Client: Which surface of the target does this nanobody cover?

Consultant: It covers a mostly helical patch on the twitching motility protein PilT from Anaerofustis, where nonpolar side chains lie among polar and charged ones. The structures are computed and every verdict on binding is a prediction drawn from a modeled interface, so nothing here is measured.

Client: Here is the target sequence: MVKIIGGAEGTGKTKRLIDLANNENKETKGLQVYIDSSLNHSREVMTQIRFINTSEFHIASSEMFFGFLCGLIAGNYDITKIYIDDILSIINAKHLETAIAFLDQLEAFTKEYECDITLTLGARDEDELNLLKKYEYQEA

And here is the starting nanobody: EVQLVESGGGLVQPGRSLTLSCAASGFTSRNNAMGWYRQAPGKQRELVAAILRELIVYADSVKGRFTISRDNAKNSIYLQMNSLRPEDTALYYCAAFVFSTIEVYWGQGTQVTVSS

A model of the two together, with the target as the first chain:
Amino acid sequence: MVKIIGGAEGTGKTKRLIDLANNENKETKGLQVYIDSSLNHSREVMTQIRFINTSEFHIASSEMFFGFLCGLIAGNYDITKIYIDDILSIINAKHLETAIAFLDQLEAFTKEYECDITLTLGARDEDELNLLKKYEYQEA
Amino acid sequence: EVQLVESGGGLVQPGRSLTLSCAASGFTSRNNAMGWYRQAPGKQRELVAAILRELIVYADSVKGRFTISRDNAKNSIYLQMNSLRPEDTALYYCAAFVFSTIEVYWGQGTQVTVSS
């Protein structure tokens, strides 16, 4: 299942994602991974959660990021939760509508591997919010 | 033990070509993300090219001049650098993200100097 924390930059999306990750880690079986495009928040995430900085490999497309997630699961079958901060920046998407097929691909990924994904993204107008209605969405 | 060993750097004149090699051991190159990075004096390390299975990415500054490739039998990646320019002068690093360890590994670097 894909869960989305939305809102504009500066509305607390990252803080809410970090808080969620740290709180769920106390009750979650298996391995948890937190994926970000920088190290700015790495020290705020509990040490039991594996922090990954995608900028070290310059992952900048949905195709490369999906292959990365598949490789991660193949190497670590115990991964049960993945937290992704600022998905549009990670895949270098300028507009949400160009990323919807990728979000659908992530939903299928979560069912295939029994691994939940919680991610942040900005959806600021009604047209973009309508695109997200099929997912579990929360404003930050 | 994961190791990455770069080779092929050197001093060349502008417009010439070089091929860099990176031999990987302790993991299978085919199954992991690998790439070439460079760092010029006083600058941040930057991506040159990356490969993950069939997916290839290039920095805009090298598109059309550089080609990354993989030889699965030799467990190695390569960087063919054509039409070299003085701004390509840097220490070039091989790097790998190994999924089973969730770690990034770096080679020692090989110097490329492009000068008249």

How do they meet?

Consultant: Numbering runs sequentially along each chain, without an antibody scheme. Of the binder's variable loops, CDR1 touches target F57, CDR2 lies against target M64, G67 and F68, and CDR3 spreads across target R50, I52, E56, F57, F68, G71, L72 and N76. The framework meets target E56 and H58.

Client: What happens with F99A, in the binder's CDR3?

Consultant: It ranks far lower than the start, which remains the running best. Binder F99 rests against target F68, G71 and L72, and its backbone hydrogen-bonds to target N76. With alanine, no reliable binding arrangement is predicted. A glycine such as target G71 leaves room on a helix for a ring to lie close, and a methyl group probably cannot fill that space.

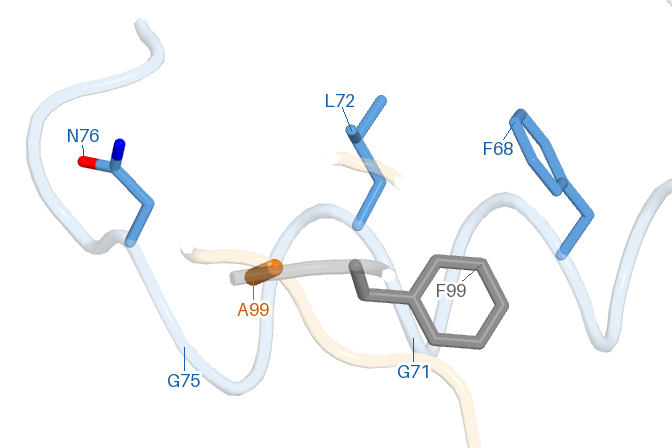
F99A is shown near target F68, G71, L72 and N76, with the old side chain gray, the new one orange and target residues blue. In every panel, a dashed line is a polar contact in that particular model; the text follows the consensus of the predictions, so the two can differ.

Client: How does V57E fare, in CDR2?

Consultant: Computed binding goes up sharply, and this becomes the running best. The valine only grazed target M64. Glutamate lies against that methionine and hydrogen-bonds to target S61, so it seems to suit this mixed spot by offering both a nonpolar stem and a polar tip.

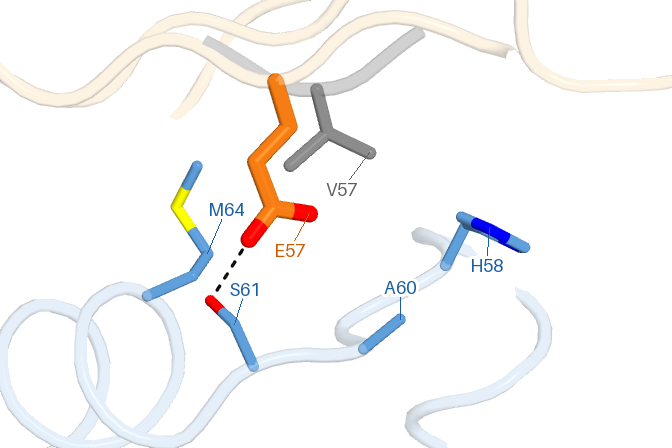
V57E is shown with target H58, A60, S61 and M64.

Client: And A96F, at the base of CDR3?

Consultant: That ranks far below the running best. Alanine only brushes target F57, and with phenylalanine the binder cannot be placed with confidence. A light contact need not mean spare room, and the ring may simply be too large here.

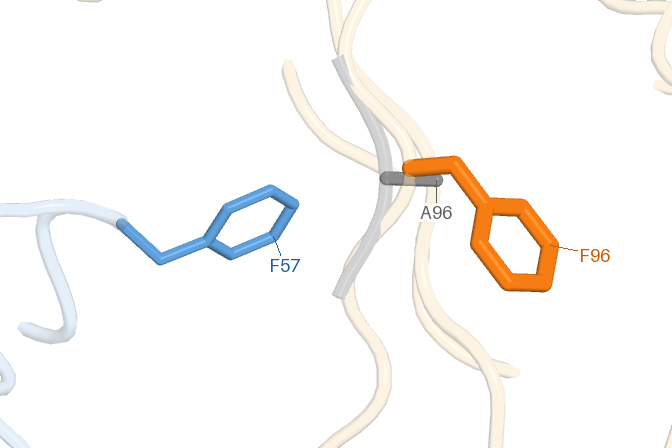
A96F is laid onto the earlier design's pose beside target F57.

Client: What does E57N do in CDR2?

Consultant: Computed binding goes down steeply. Asparagine still touches target M64, but trades the hydrogen bond to target S61 for contact with target H58 and a bond to its backbone. Binder Y37 also gains contact with target E56. These additions apparently cannot make up for glutamate's reach or charge.

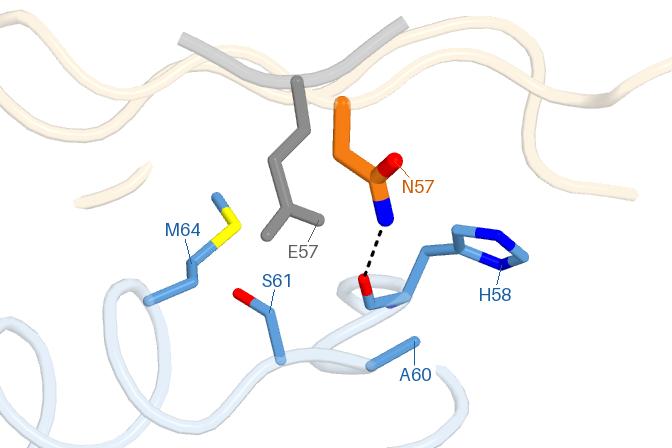
E57N appears among target H58, A60, S61 and M64.

Client: What about F99G in CDR3?

Consultant: It ranks far lower. Glycine removes the whole side chain that lay on target F68, G71 and L72, and no dependable complex emerges. Extra loop flexibility may compound the loss of the ring.

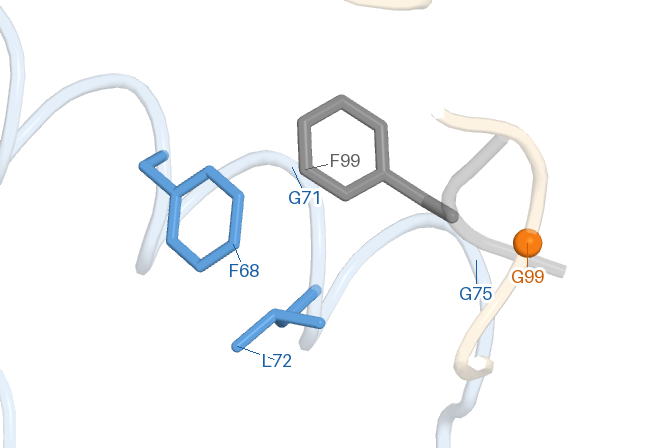
F99G is overlaid on the earlier design's pose, with target F68, G71, L72 and G75.

Client: And F99Q at the same position?

Consultant: Computed binding falls a long way. Where phenylalanine covered target F68, G71 and L72, glutamine yields no trustworthy placement. It has more length than alanine or glycine, but its polar amide is presumably a poor substitute for a broad nonpolar face.

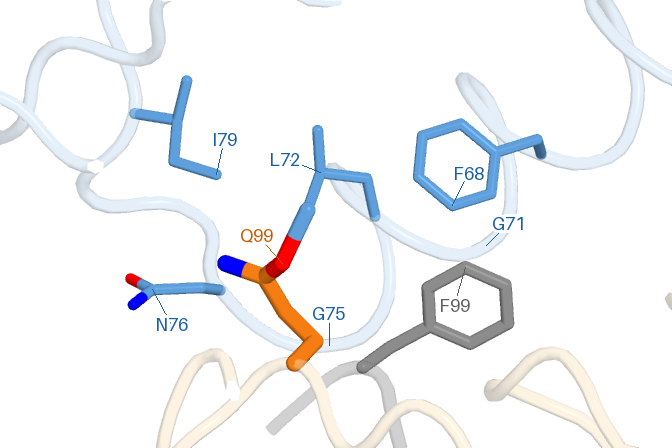
F99Q is drawn with target F68, G71, L72, N76 and I79.

Client: How does the step to E57S in CDR2 turn out?

Consultant: It ranks lower, so glutamate stays. Serine hydrogen-bonds to target H58 but gives up target S61 and M64, probably because it is too short. As with asparagine, a bond to that histidine does not appear to replace what glutamate provides.

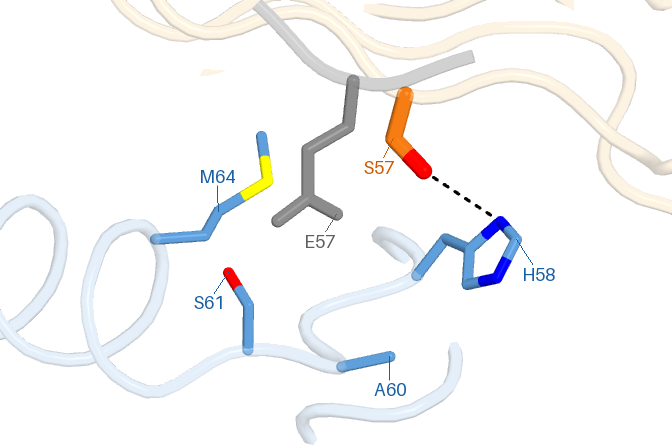
E57S is shown beside target H58, A60, S61 and M64.

Client: What comes of F97L, in CDR3?

Consultant: Computed binding goes down. In the running best, binder F97 spans target I52, F57, F68 and L72, whereas leucine reaches only the phenylalanines. The replacement is still hydrophobic, which suggests that size and shape matter in this cluster too.

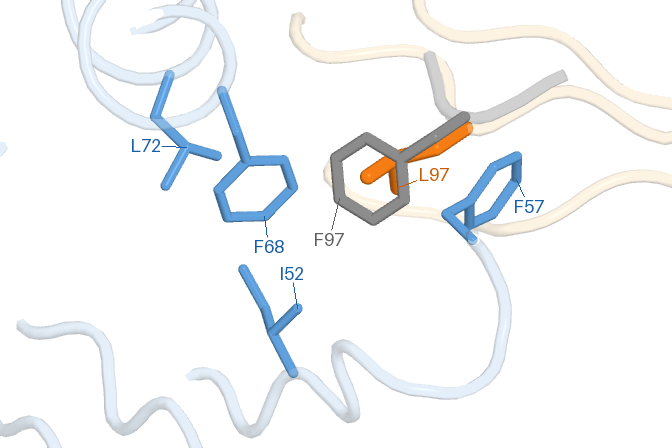
F97L appears with target I52, F57, F68 and L72.

Client: And L55R, in CDR2?

Consultant: This one ranks lower. Leucine leans on target E63 and M64, and arginine keeps only the methionine contact. No salt bridge to target E63 appears, a reminder that placing opposite charges near each other does not guarantee that they pair.

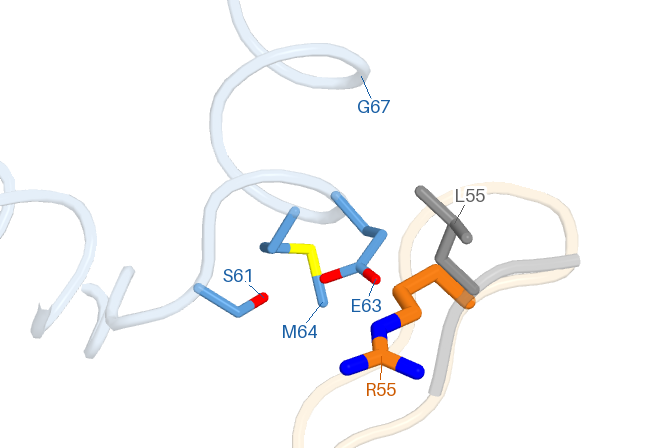
L55R is shown near target S61, E63, M64 and G67.

Client: What is the result of I102D, in CDR3?

Consultant: Computed binding drops heavily. Isoleucine nestles against target R50, I52 and N76. Aspartate forms a salt bridge with that arginine but leaves the others. Binder F97 also loses target L72, and the backbone of binder F99 loses its hydrogen bond to target N76. The charge pair seems poor compensation for unsettling the loop's fit.

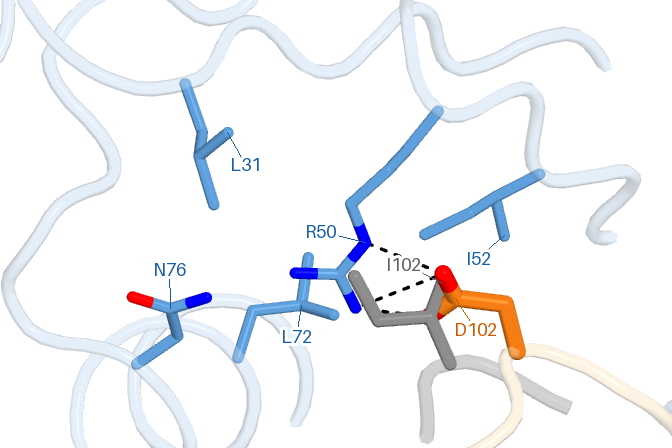
I102D is drawn among target L31, R50, I52, L72 and N76.

Client: And I102V there?

Consultant: It ranks lower than the running best. Valine keeps contact with target R50 and I52 and makes a backbone hydrogen bond to the arginine, but no longer reaches target N76. Staying nonpolar costs less than aspartate does, yet isoleucine's extra carbon appears useful.

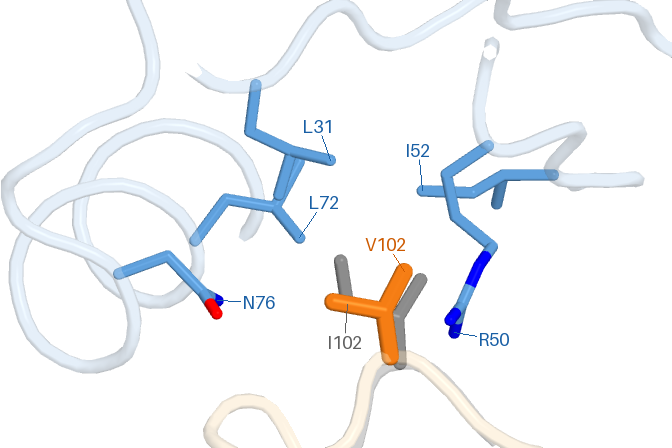
I102V is shown with target L31, R50, I52, L72 and N76.

Client: How does L55P do in CDR2?

Consultant: It lands far lower. Leucine's contacts with target E63 and M64 disappear, and proline makes no lasting ones. Binder L52 loses target M64 and binder F97 loses target L72, although binder I102 picks up the latter. Proline restricts the backbone, so it may reshape CDR2 and shift how the binder sits.

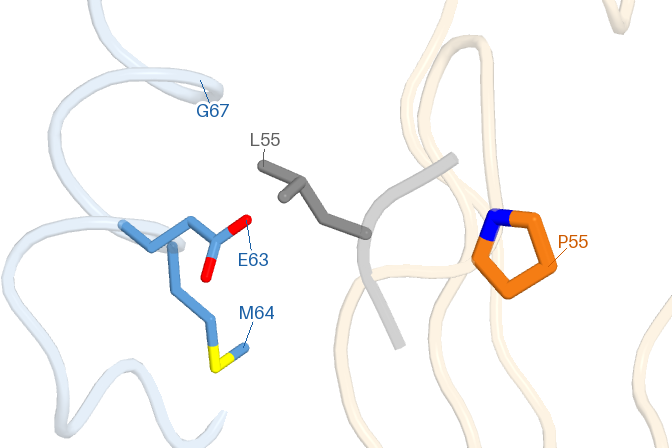
L55P appears beside target E63, M64 and G67.

Client: What about T101L, in CDR3?

Consultant: It ranks higher and joins E57 in the running best. Threonine and leucine both make a backbone hydrogen bond to target R50, so the contacts do not explain the gain. An effect on the loop's preferred shape is possible, but that is conjecture.

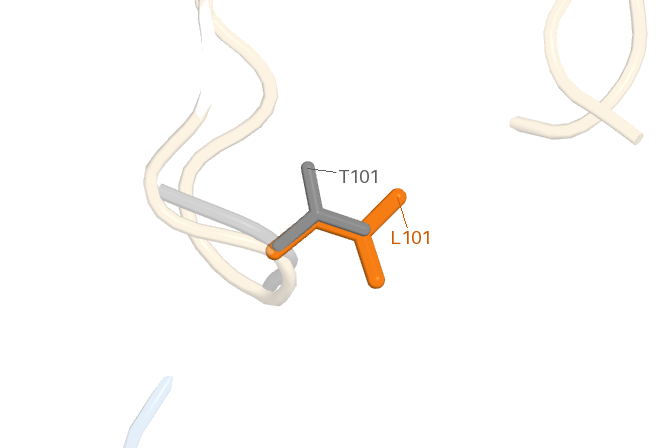
T101L is shown with no target residue close enough to be drawn.

Client: What does V104S do, further along CDR3?

Consultant: Computed binding is about level, and valine stays. In this running best, valine only skims target E56. Serine hydrogen-bonds to it and touches target F57, while binder L52 loses target F68. The changes may offset each other, or the new bond may be worth little more than one to water.

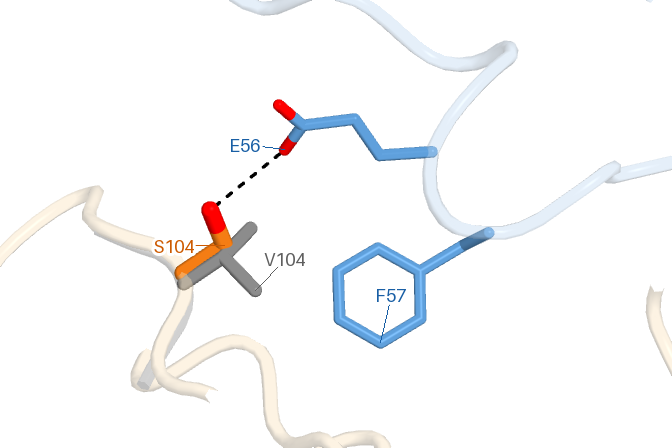
V104S is drawn next to target E56 and F57.

Client: And A96S, in the same loop?

Consultant: The ranking is essentially unchanged, so alanine is kept. Both side chains make only glancing contact with target F57. Set beside the phenylalanine result, this suggests that small size matters more here than polarity.

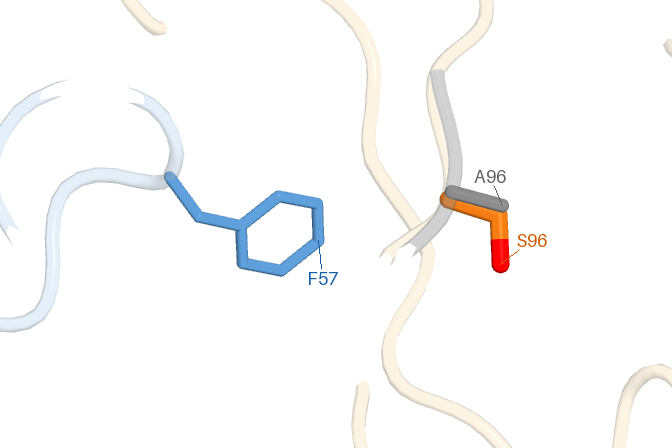
A96S is shown beside target F57.

Client: How does A33L fare, in CDR1?

Consultant: Computed binding goes up, and the replacement is carried forward with E57 and L101. Alanine touches target F57 alone, while leucine extends to target F68 as well. Binder L52 loses its own contact with target F68, but the larger side chain probably fills the space by these rings better overall.

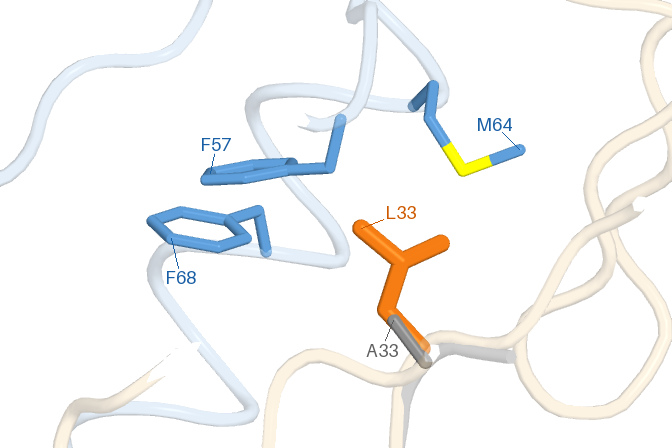
A33L appears with target F57, M64 and F68.

Client: What happens with V104A, in CDR3?

Consultant: It ranks about the same, leaving the running best in place. Valine now lies against target E56 and F57, and alanine retains only the latter. Together with the serine result, that implies little depends on the exact small side chain here.

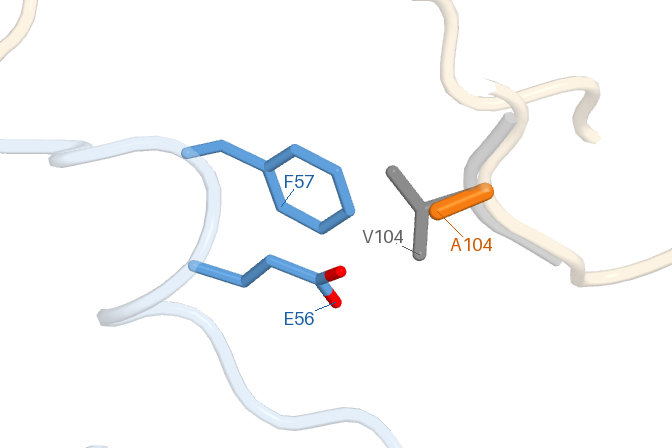
V104A is shown near target E56 and F57.

Client: And F99G in CDR3, on this running best?

Consultant: Computed binding goes down drastically, and phenylalanine stays. Without the ring against target F68, G71 and L72, the binder again has no convincing placement. The gains elsewhere apparently cannot stand in for it.

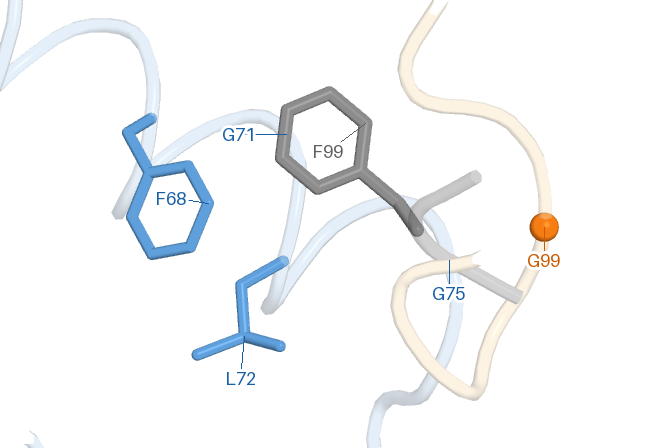
F99G is drawn with target F68, G71, L72 and G75.

Client: Which design ranks highest overall?

Consultant: The one carrying A33L, V57E and T101L. It ranks far higher than the start, and its interface is predicted with confidence. Its sequence is: EVQLVESGGGLVQPGRSLTLSCAASGFTSRNNLMGWYRQAPGKQRELVAAILRELIEYADSVKGRFTISRDNAKNSIYLQMNSLRPEDTALYYCAAFVFSLIEVYWGQGTQVTVSS

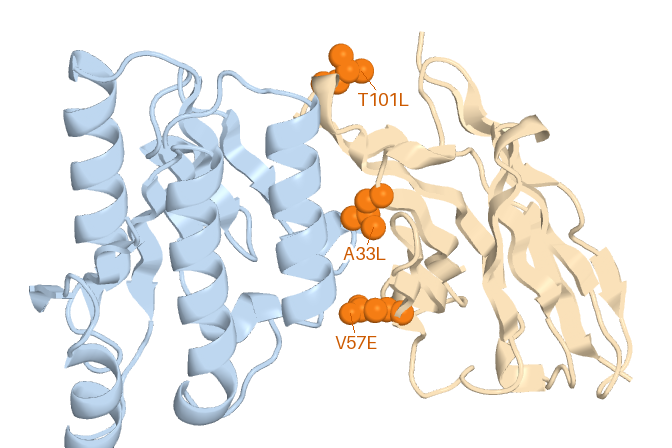
The whole final complex is shown with the target pale blue, the binder pale orange and the side chains that differ from the start as orange spheres.

Client: So what does this target want from a binder?

Consultant: The predictions favor a well-filled hydrophobic center, carried largely by CDR3. That means phenylalanine at binder position 99 over target F68, G71 and L72, another at 97 spanning target I52, F57, F68 and L72, and isoleucine at 102 against target R50, I52 and N76. Leucine at binder position 33 adds cover over the target's phenylalanines.

Around that center, they favor glutamate at binder position 57, long enough to bond with target S61 while lying on target M64, and leucine at 55 against the same methionine. Leucine is also preferred to threonine at binder position 101, for reasons the contacts leave open. Binder position 104 accepts valine, serine or alanine, and 96 accepts alanine or serine.

For computed binding, the things to avoid are small or polar replacements at binder position 99, smaller side chains at 57, 97 or 102, a bulky ring at 96, and proline or arginine at 55. Aspartate at 102 shows the broader risk on this surface: a new salt bridge may be worth less than the close nonpolar fit it displaces.